Substitutions in a Nanobody Modelled Against an Octopus F5/8 Type C Domain

The target is an F5/8 type C domain-containing protein from Octopus: MCSLIQDKTRVRVSSVLNRDVKQFGKSGLFDCRDDTCWNSSEGTPQWILVDLGIQAEIKEIAISFQGGFAGKDCWIETSSSVNSNELKYLCKFYPEDNSTLQIFPLKESPTAQLIKIVFHTSTDFYGRIIVYKLDIIGVDLTEK

The starting nanobody, numbered sequentially along its chain, is: EVQLVESGGGLVQAGGSLRLSCVASGILSSSIYMAWYRQPPGNERDWVATIADDEYRYADSVKGRFTVSRDNAKNTLYLQMNSLEPEDTATYYCWDVRRGIWGQGTLVTVSS

Predicted structure:
């Protein structure tokens, strides 16, 4: 099992605080810096859509928030297709409201290329989500 | 441009109290949306409390000991810290949620 985040991975997010993609955009999710993050706008729901660029068996999601701005009622959607219209609900998860790296194993271990992480509600009063790190752990299936 | 300046940190004995201030150089909106964080030495920045208008939330570790308040006339947010414990030792930061702006921090050291 290894990180599935690679150079070919592409990410979209629901919103960015003040539309400041340089400071608060999606690039802060994977750059291994403690001081960079994705910071959403107000409102619910918020989401991250990951296109791995490969077919993979997804084992777990690792995520760290800024405390006070964590997901509360959350779920995962996946698809083996590159077409986001084919995303299907997978499971719910409920983060703790702190800054630790939290691991969420996926019992079904689905085969997917697209993974959507939906933050339906937030621990913040106005629905903001702040994520410092996101990793997707599993098995790359594109060889063989 | 808004700048945030924290003050009021220092050395205090366990069981003691301190009041931190966060002064904004720009005009605070009548609709306040700010937070306090702390960073213990060698550790991550941890959430302490959020104020959103009339709503307050506190981390479990500080509930009942810490209180957030504000003085809009002075553009100041306060953190009253009571019953301090050695694990409260940290640099304390205020954070403007809408602008994504951090202050420079003020160090609180709680000796046993």
């Amino acid at each position: 099992m290894c990180s599935l985040i690679q150079d070919k991975t592409r990410v979209r997010v629901s919103s960015v605080l003040n539309r400041d993609v340089k400071q608060f955009g999606k690039s802060g999710l994977f750059d291994c810096r403690d001081d960079t993050c994705w910071n959403s706008s107000e409102g619910t729901p918020q989401w991250i859509l990951v296109d791995l660029g490969i077919q993979a068996e997804i084992k777990e999601i690792a995520i760290s928030f800024q405390g006070g701005f964590a997901g509360k009622d959350c779920w995962i959607e996946t698809s083996s297709s590159v077409n986001s219209n084919e995303l299907k609900y997978l499971c719910k998860f409920y983060p703790e409201d702190n800054s630790t790296l939290q691991i969420f194993p996926l019992k079904e271990s689905p085969t997917a290329q697209l993974i959507k992480i939906v933050f339906h509600t937030s621990t913040d009063f106005y629905g903001r989500i702040i994520v410092y790190k996101l990793d997707i752990i599993g098995v790359d299936l594109t060889e063989k | 441009e808004v700048q945030l300046v924290e003050s009021g940190g220092g050395l205090v004995q366990a069981g003691g109290s301190l009041r931190l201030s966060c002064v904004a150089s720009g005009i605070l909106s009548s609709s306040i949306y700010m937070a306090w964080y702390r960073q213990p030495p060698g550790n991550e920045r941890d959430w302490v409390a959020t104020i959103a208008d009339d709503e307050y939330r506190y981390a479990d570790s500080v509930k009942g000991r810490f209180t957030v308040s504000r003085d809009n006339a002075k553009n100041t947010l306060y953190l009253q810290m009571n019953s301090l414990e050695p694990e409260d030792t940290a640099t304390y930061y205020c954070w403007d949620v809408r602008r994504g702006i951090w202050g420079q921090g003020t160090l609180v050291t709680v000796s046993s």

All structures and binding effects described here are computed rather than measured.

The first mutant is E55->M/R57->L, in the binder's CDR2. Both original residues touch the target's F125, and R57 also lies against its T123, hydrogen-bonds to its G68 and T123 backbone, and forms a salt bridge with its D97. The pair is expected to hurt binding severely. No reliable pose emerges, possibly because leucine cannot replace arginine's polar bonds.

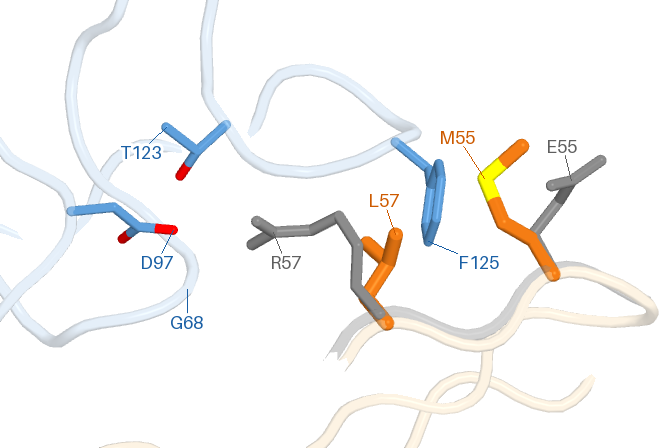
E55->M/R57->L overlaid on the starting pose near target G68, D97, T123 and F125, with old side chains gray, new ones orange and target residues blue. Throughout, dashed lines are the polar contacts of just the one model drawn; some don't hold up in repeat predictions, and the text doesn't count them.

Next comes Y33->W in CDR1, where the tyrosine nestles among the target's F69, D124, Y126 and R128 and hydrogen-bonds to D124. This is expected to hurt greatly, and the binding mode becomes uncertain. Tryptophan lacks the hydroxyl and may be too bulky here.

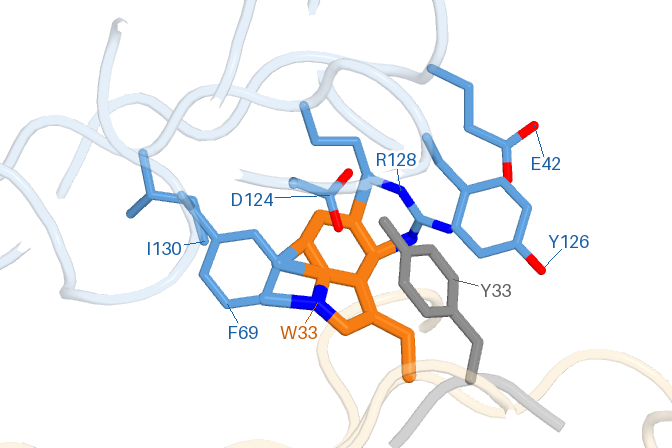
Y33->W among target F69, D124, Y126 and R128.

T50->V/E55->V alters two CDR2 residues: T50 has no consistent partner, while E55 touches the target's F125. The mutant is expected to help and becomes the template, the design on which further substitutions are made. V50 meets the target's F69, and V55 stays against F125. Framework D46 gains contact with the target's N98 and hydrogen bonds to its S99, while the binder's R57 no longer rests against T123 and F125. Valines plausibly suit these aromatic neighbours, although neither can be credited separately.

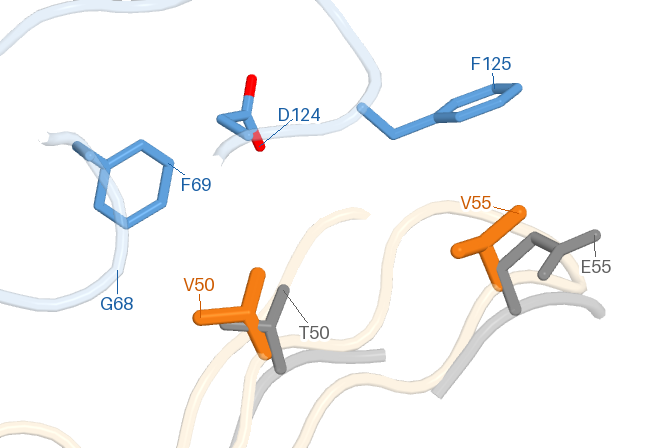
T50->V/E55->V beside target F69 and F125.

In D53->Y/R98->V, CDR2 residue D53 starts with a hydrogen bond to the target's Y126. R98, in CDR3, has a salt bridge to the target's E42 and a backbone hydrogen bond to its N18. Together the substitutions are expected to hurt badly. The complex cannot be modelled with confidence, and the loss of either charged side chain could be responsible.

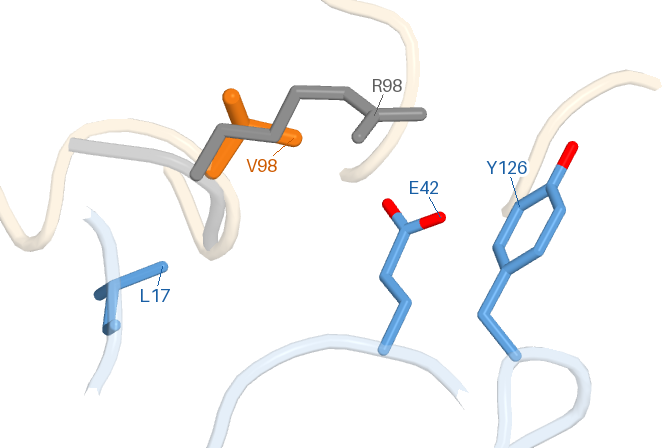
R98->V overlaid on the template's pose near target L17, E42 and Y126.

D53->F/R98->N replaces the same partners of the target's Y126, E42 and N18. It too is expected to hurt greatly, leaving no dependable pose. Phenylalanine cannot reproduce the aspartate's hydrogen bond, and asparagine, though polar, cannot form a salt bridge.

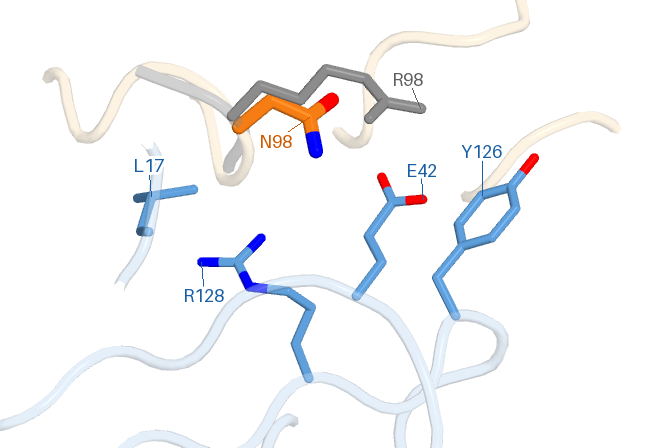
R98->N overlaid on the template's pose near target E42, Y126 and R128.

The mutant V55->K/G100->N changes the valine beside the target's F125 and a CDR3 glycine that only grazes its Q23 and F24. Predicted binding is essentially unchanged, so the template stays. K55 retains the F125 contact, N100 reaches F24, and the binder's V50 and R57 also meet F125. Position 55 seems tolerant, perhaps because glutamate, valine and lysine all offer some hydrocarbon to the ring.

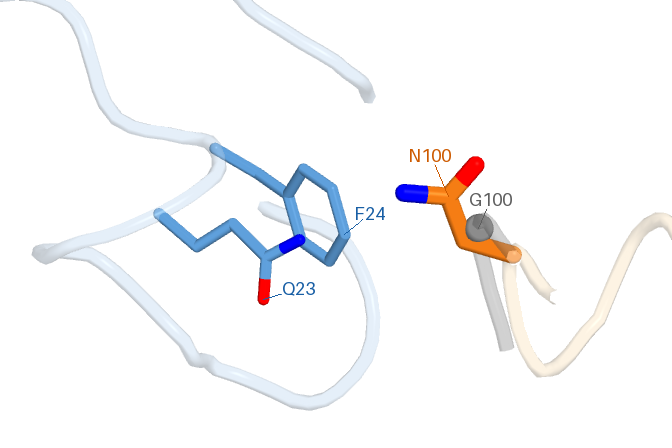
G100->N beside target Q23 and F24.

V97->A shortens a CDR3 side chain that leans on the target's F69. On this template, the substitution is expected to hurt sharply. No convincing pose remains. Losing the F69 contact may matter in this setting, though that does not establish a general need for valine.

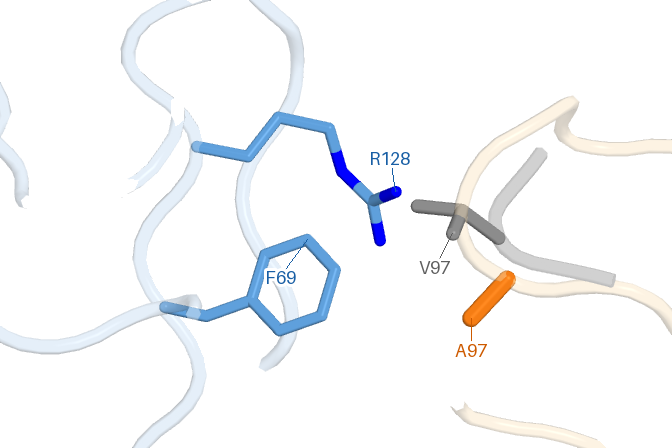
V97->A near target F69 and R128.

V50->I/A52->I enlarges two CDR2 residues, the first touching the target's F69 and the second its F125 and Y126. The combination is expected to hurt heavily. The binder has no well-defined placement, which suggests that at least one site lacks room for isoleucine.

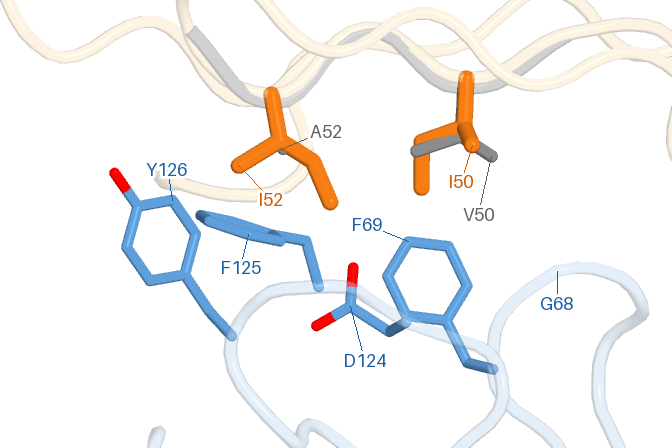
V50->I/A52->I overlaid on the template's pose near target F69, F125 and Y126.

D53->G/R98->F returns to the binder residues that bond with the target's Y126, E42 and N18. Again the mutant is expected to hurt severely, with no trustworthy pose. Since even glycine at 53 gives this result, excess bulk there cannot explain the whole series. Lost polar bonds might, but the two positions are never varied separately.

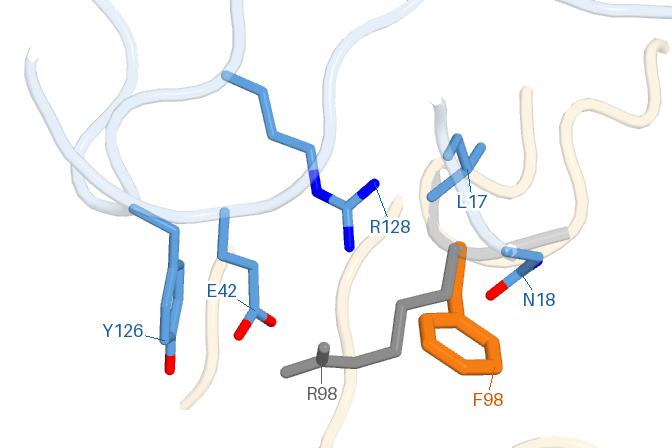
R98->F near target N18, E42 and Y126.

R57->Y/W95->S replaces the arginine bonded to the target's G68, T123 and D97, along with a CDR3 tryptophan lying against its Q66, F69 and I130. This is expected to hurt greatly. The pose is unresolved, plausibly because tyrosine lacks the positive charge and serine cannot cover the surface that the large ring does.

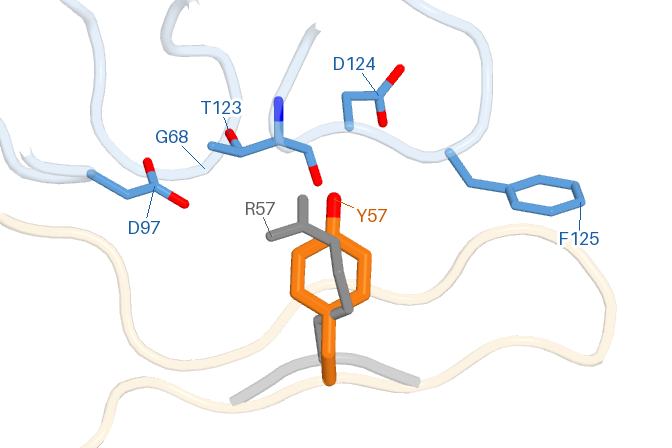
R57->Y overlaid on the template's pose near target G68, D97 and T123.

Y33->W/R57->Y combines changes to the tyrosine bonded to the target's D124 and the arginine paired with its D97. The prediction is that it will hurt badly. No credible complex results. Because Y33->W is damaging alone on the starting design, this says little more about position 57.

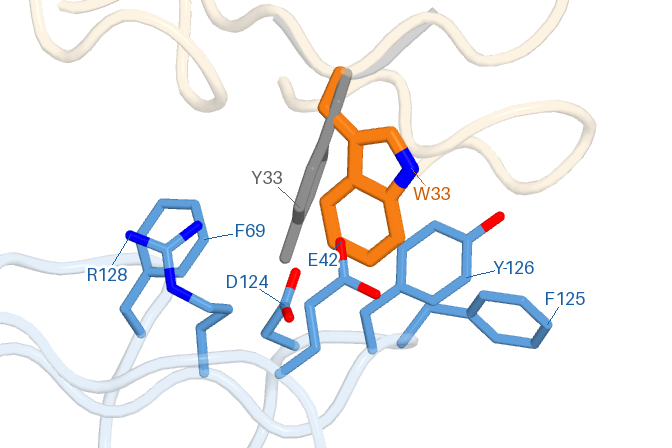
Y33->W overlaid on the template's pose near target F69, D124, Y126 and R128.

G100->I gives a branched side chain to the CDR3 glycine at the fringe of the target's Q23 and F24. It is expected to help, and the mutant becomes the template. I100 contacts both L17 and F24 of the target, probably burying a hydrophobic patch that glycine leaves open. Asparagine, tested alongside V55->K, reaches only F24 and brings no clear gain.

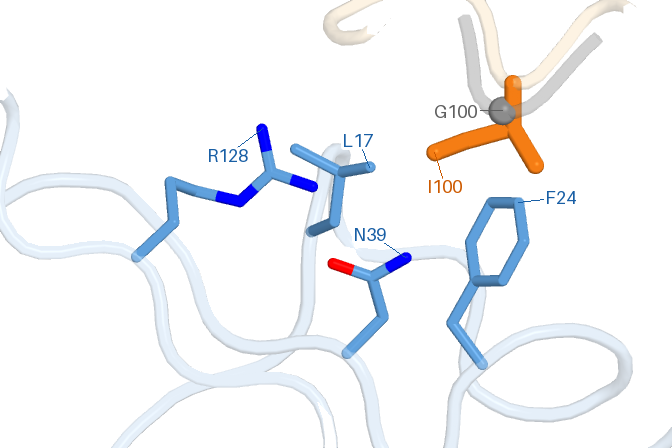
G100->I beside target L17 and F24.

With A52->L/R57->I, the original residues are the alanine against the target's F125 and Y126 and the arginine bonded to its G68, T123 and D97. The pair is expected to hurt severely. Its pose is unreliable, and crowding at 52, lost bonds at 57, or both could explain this.

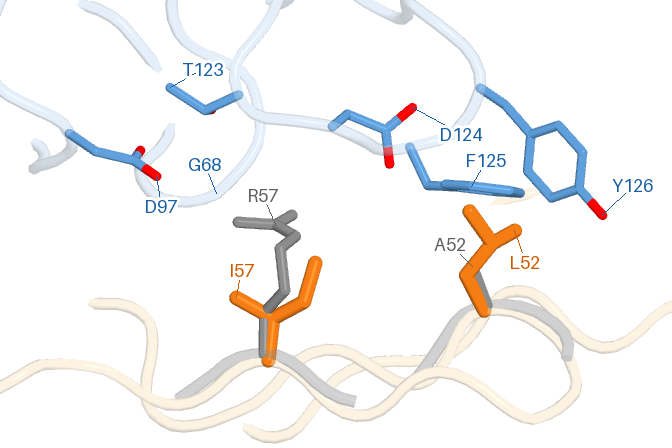
A52->L/R57->I overlaid on the template's pose near target D97, T123, F125 and Y126.

S30->D/V97->A pairs a change to a CDR1 serine that has no lasting target contact with shortening of the valine against the target's F69. The mutant is expected to help and is adopted as the template. D30 finds no steady partner either, while A97 forms a backbone hydrogen bond to the target's R128, and the binder's R98 loses its salt bridge to E42. The contacts do not explain the contrast with V97->A alone. Either D30 or I100, both absent then, may change what position 97 tolerates.

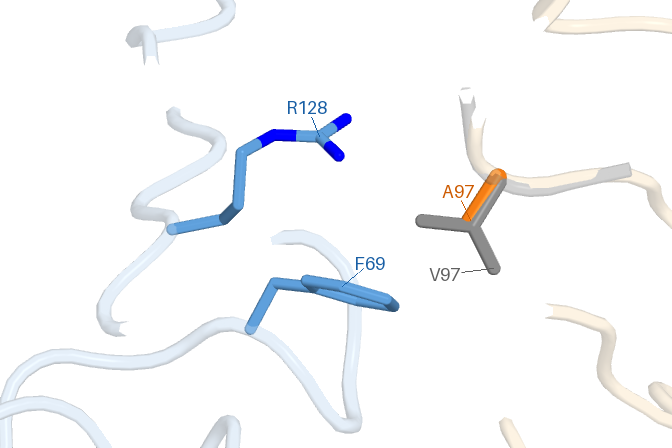
V97->A near target F69 and R128.

S29->G removes a CDR1 side chain with no regular target contact. It is expected neither to help nor to hurt, and is not retained. Glycine also makes no steady contact, consistent with a position outside the interface.

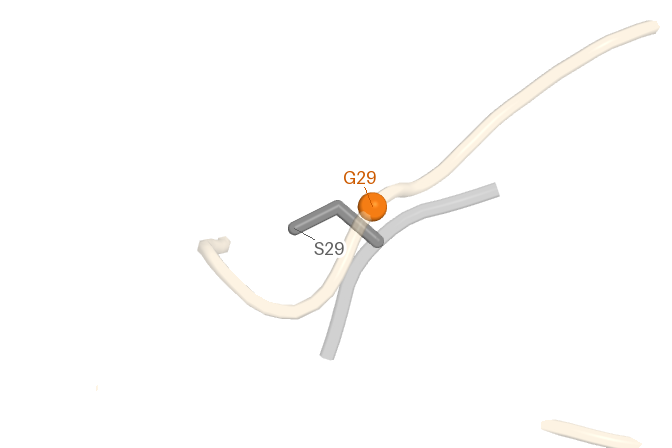
S29->G, with no target residue close enough to be drawn.

The best design carries S30->D/T50->V/E55->V/V97->A/G100->I and is predicted to bind far better than the starting nanobody, with a confidently modelled interface.

Its sequence is: EVQLVESGGGLVQAGGSLRLSCVASGILSDSIYMAWYRQPPGNERDWVAVIADDVYRYADSVKGRFTVSRDNAKNTLYLQMNSLEPEDTATYYCWDARRIIWGQGTLVTVSS

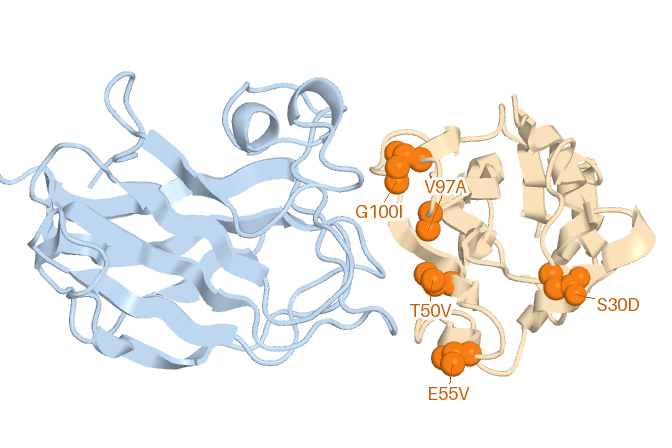
The final complex, with the target pale blue, the binder pale orange and side chains that differ from the start as orange spheres.

The predictions favor a binder that covers the target's aromatic residues with closely fitting side chains: Y33, V50 and W95 around F69, a small A52 against F125 and Y126, and hydrophobic I100 over L17 and F24. Position 55, beside F125, is more forgiving. Polar bonds complete the interface, from binder Y33 to target D124, D53 to Y126, and R57 to D97 and the nearby backbone. Framework residues Y37 and E44 through W47 add hydrogen bonds to the target's loops at Q66–G67 and D97–T100.

The predictions disfavor tryptophan at binder position 33, added bulk at 52, and replacement of R57, W95 or the D53 and R98 pair, although only the first is tested alone. R98 is best retained with that caveat, since its salt bridge is absent from the final model. Alanine at 97 is favored only in the company of D30 and I100.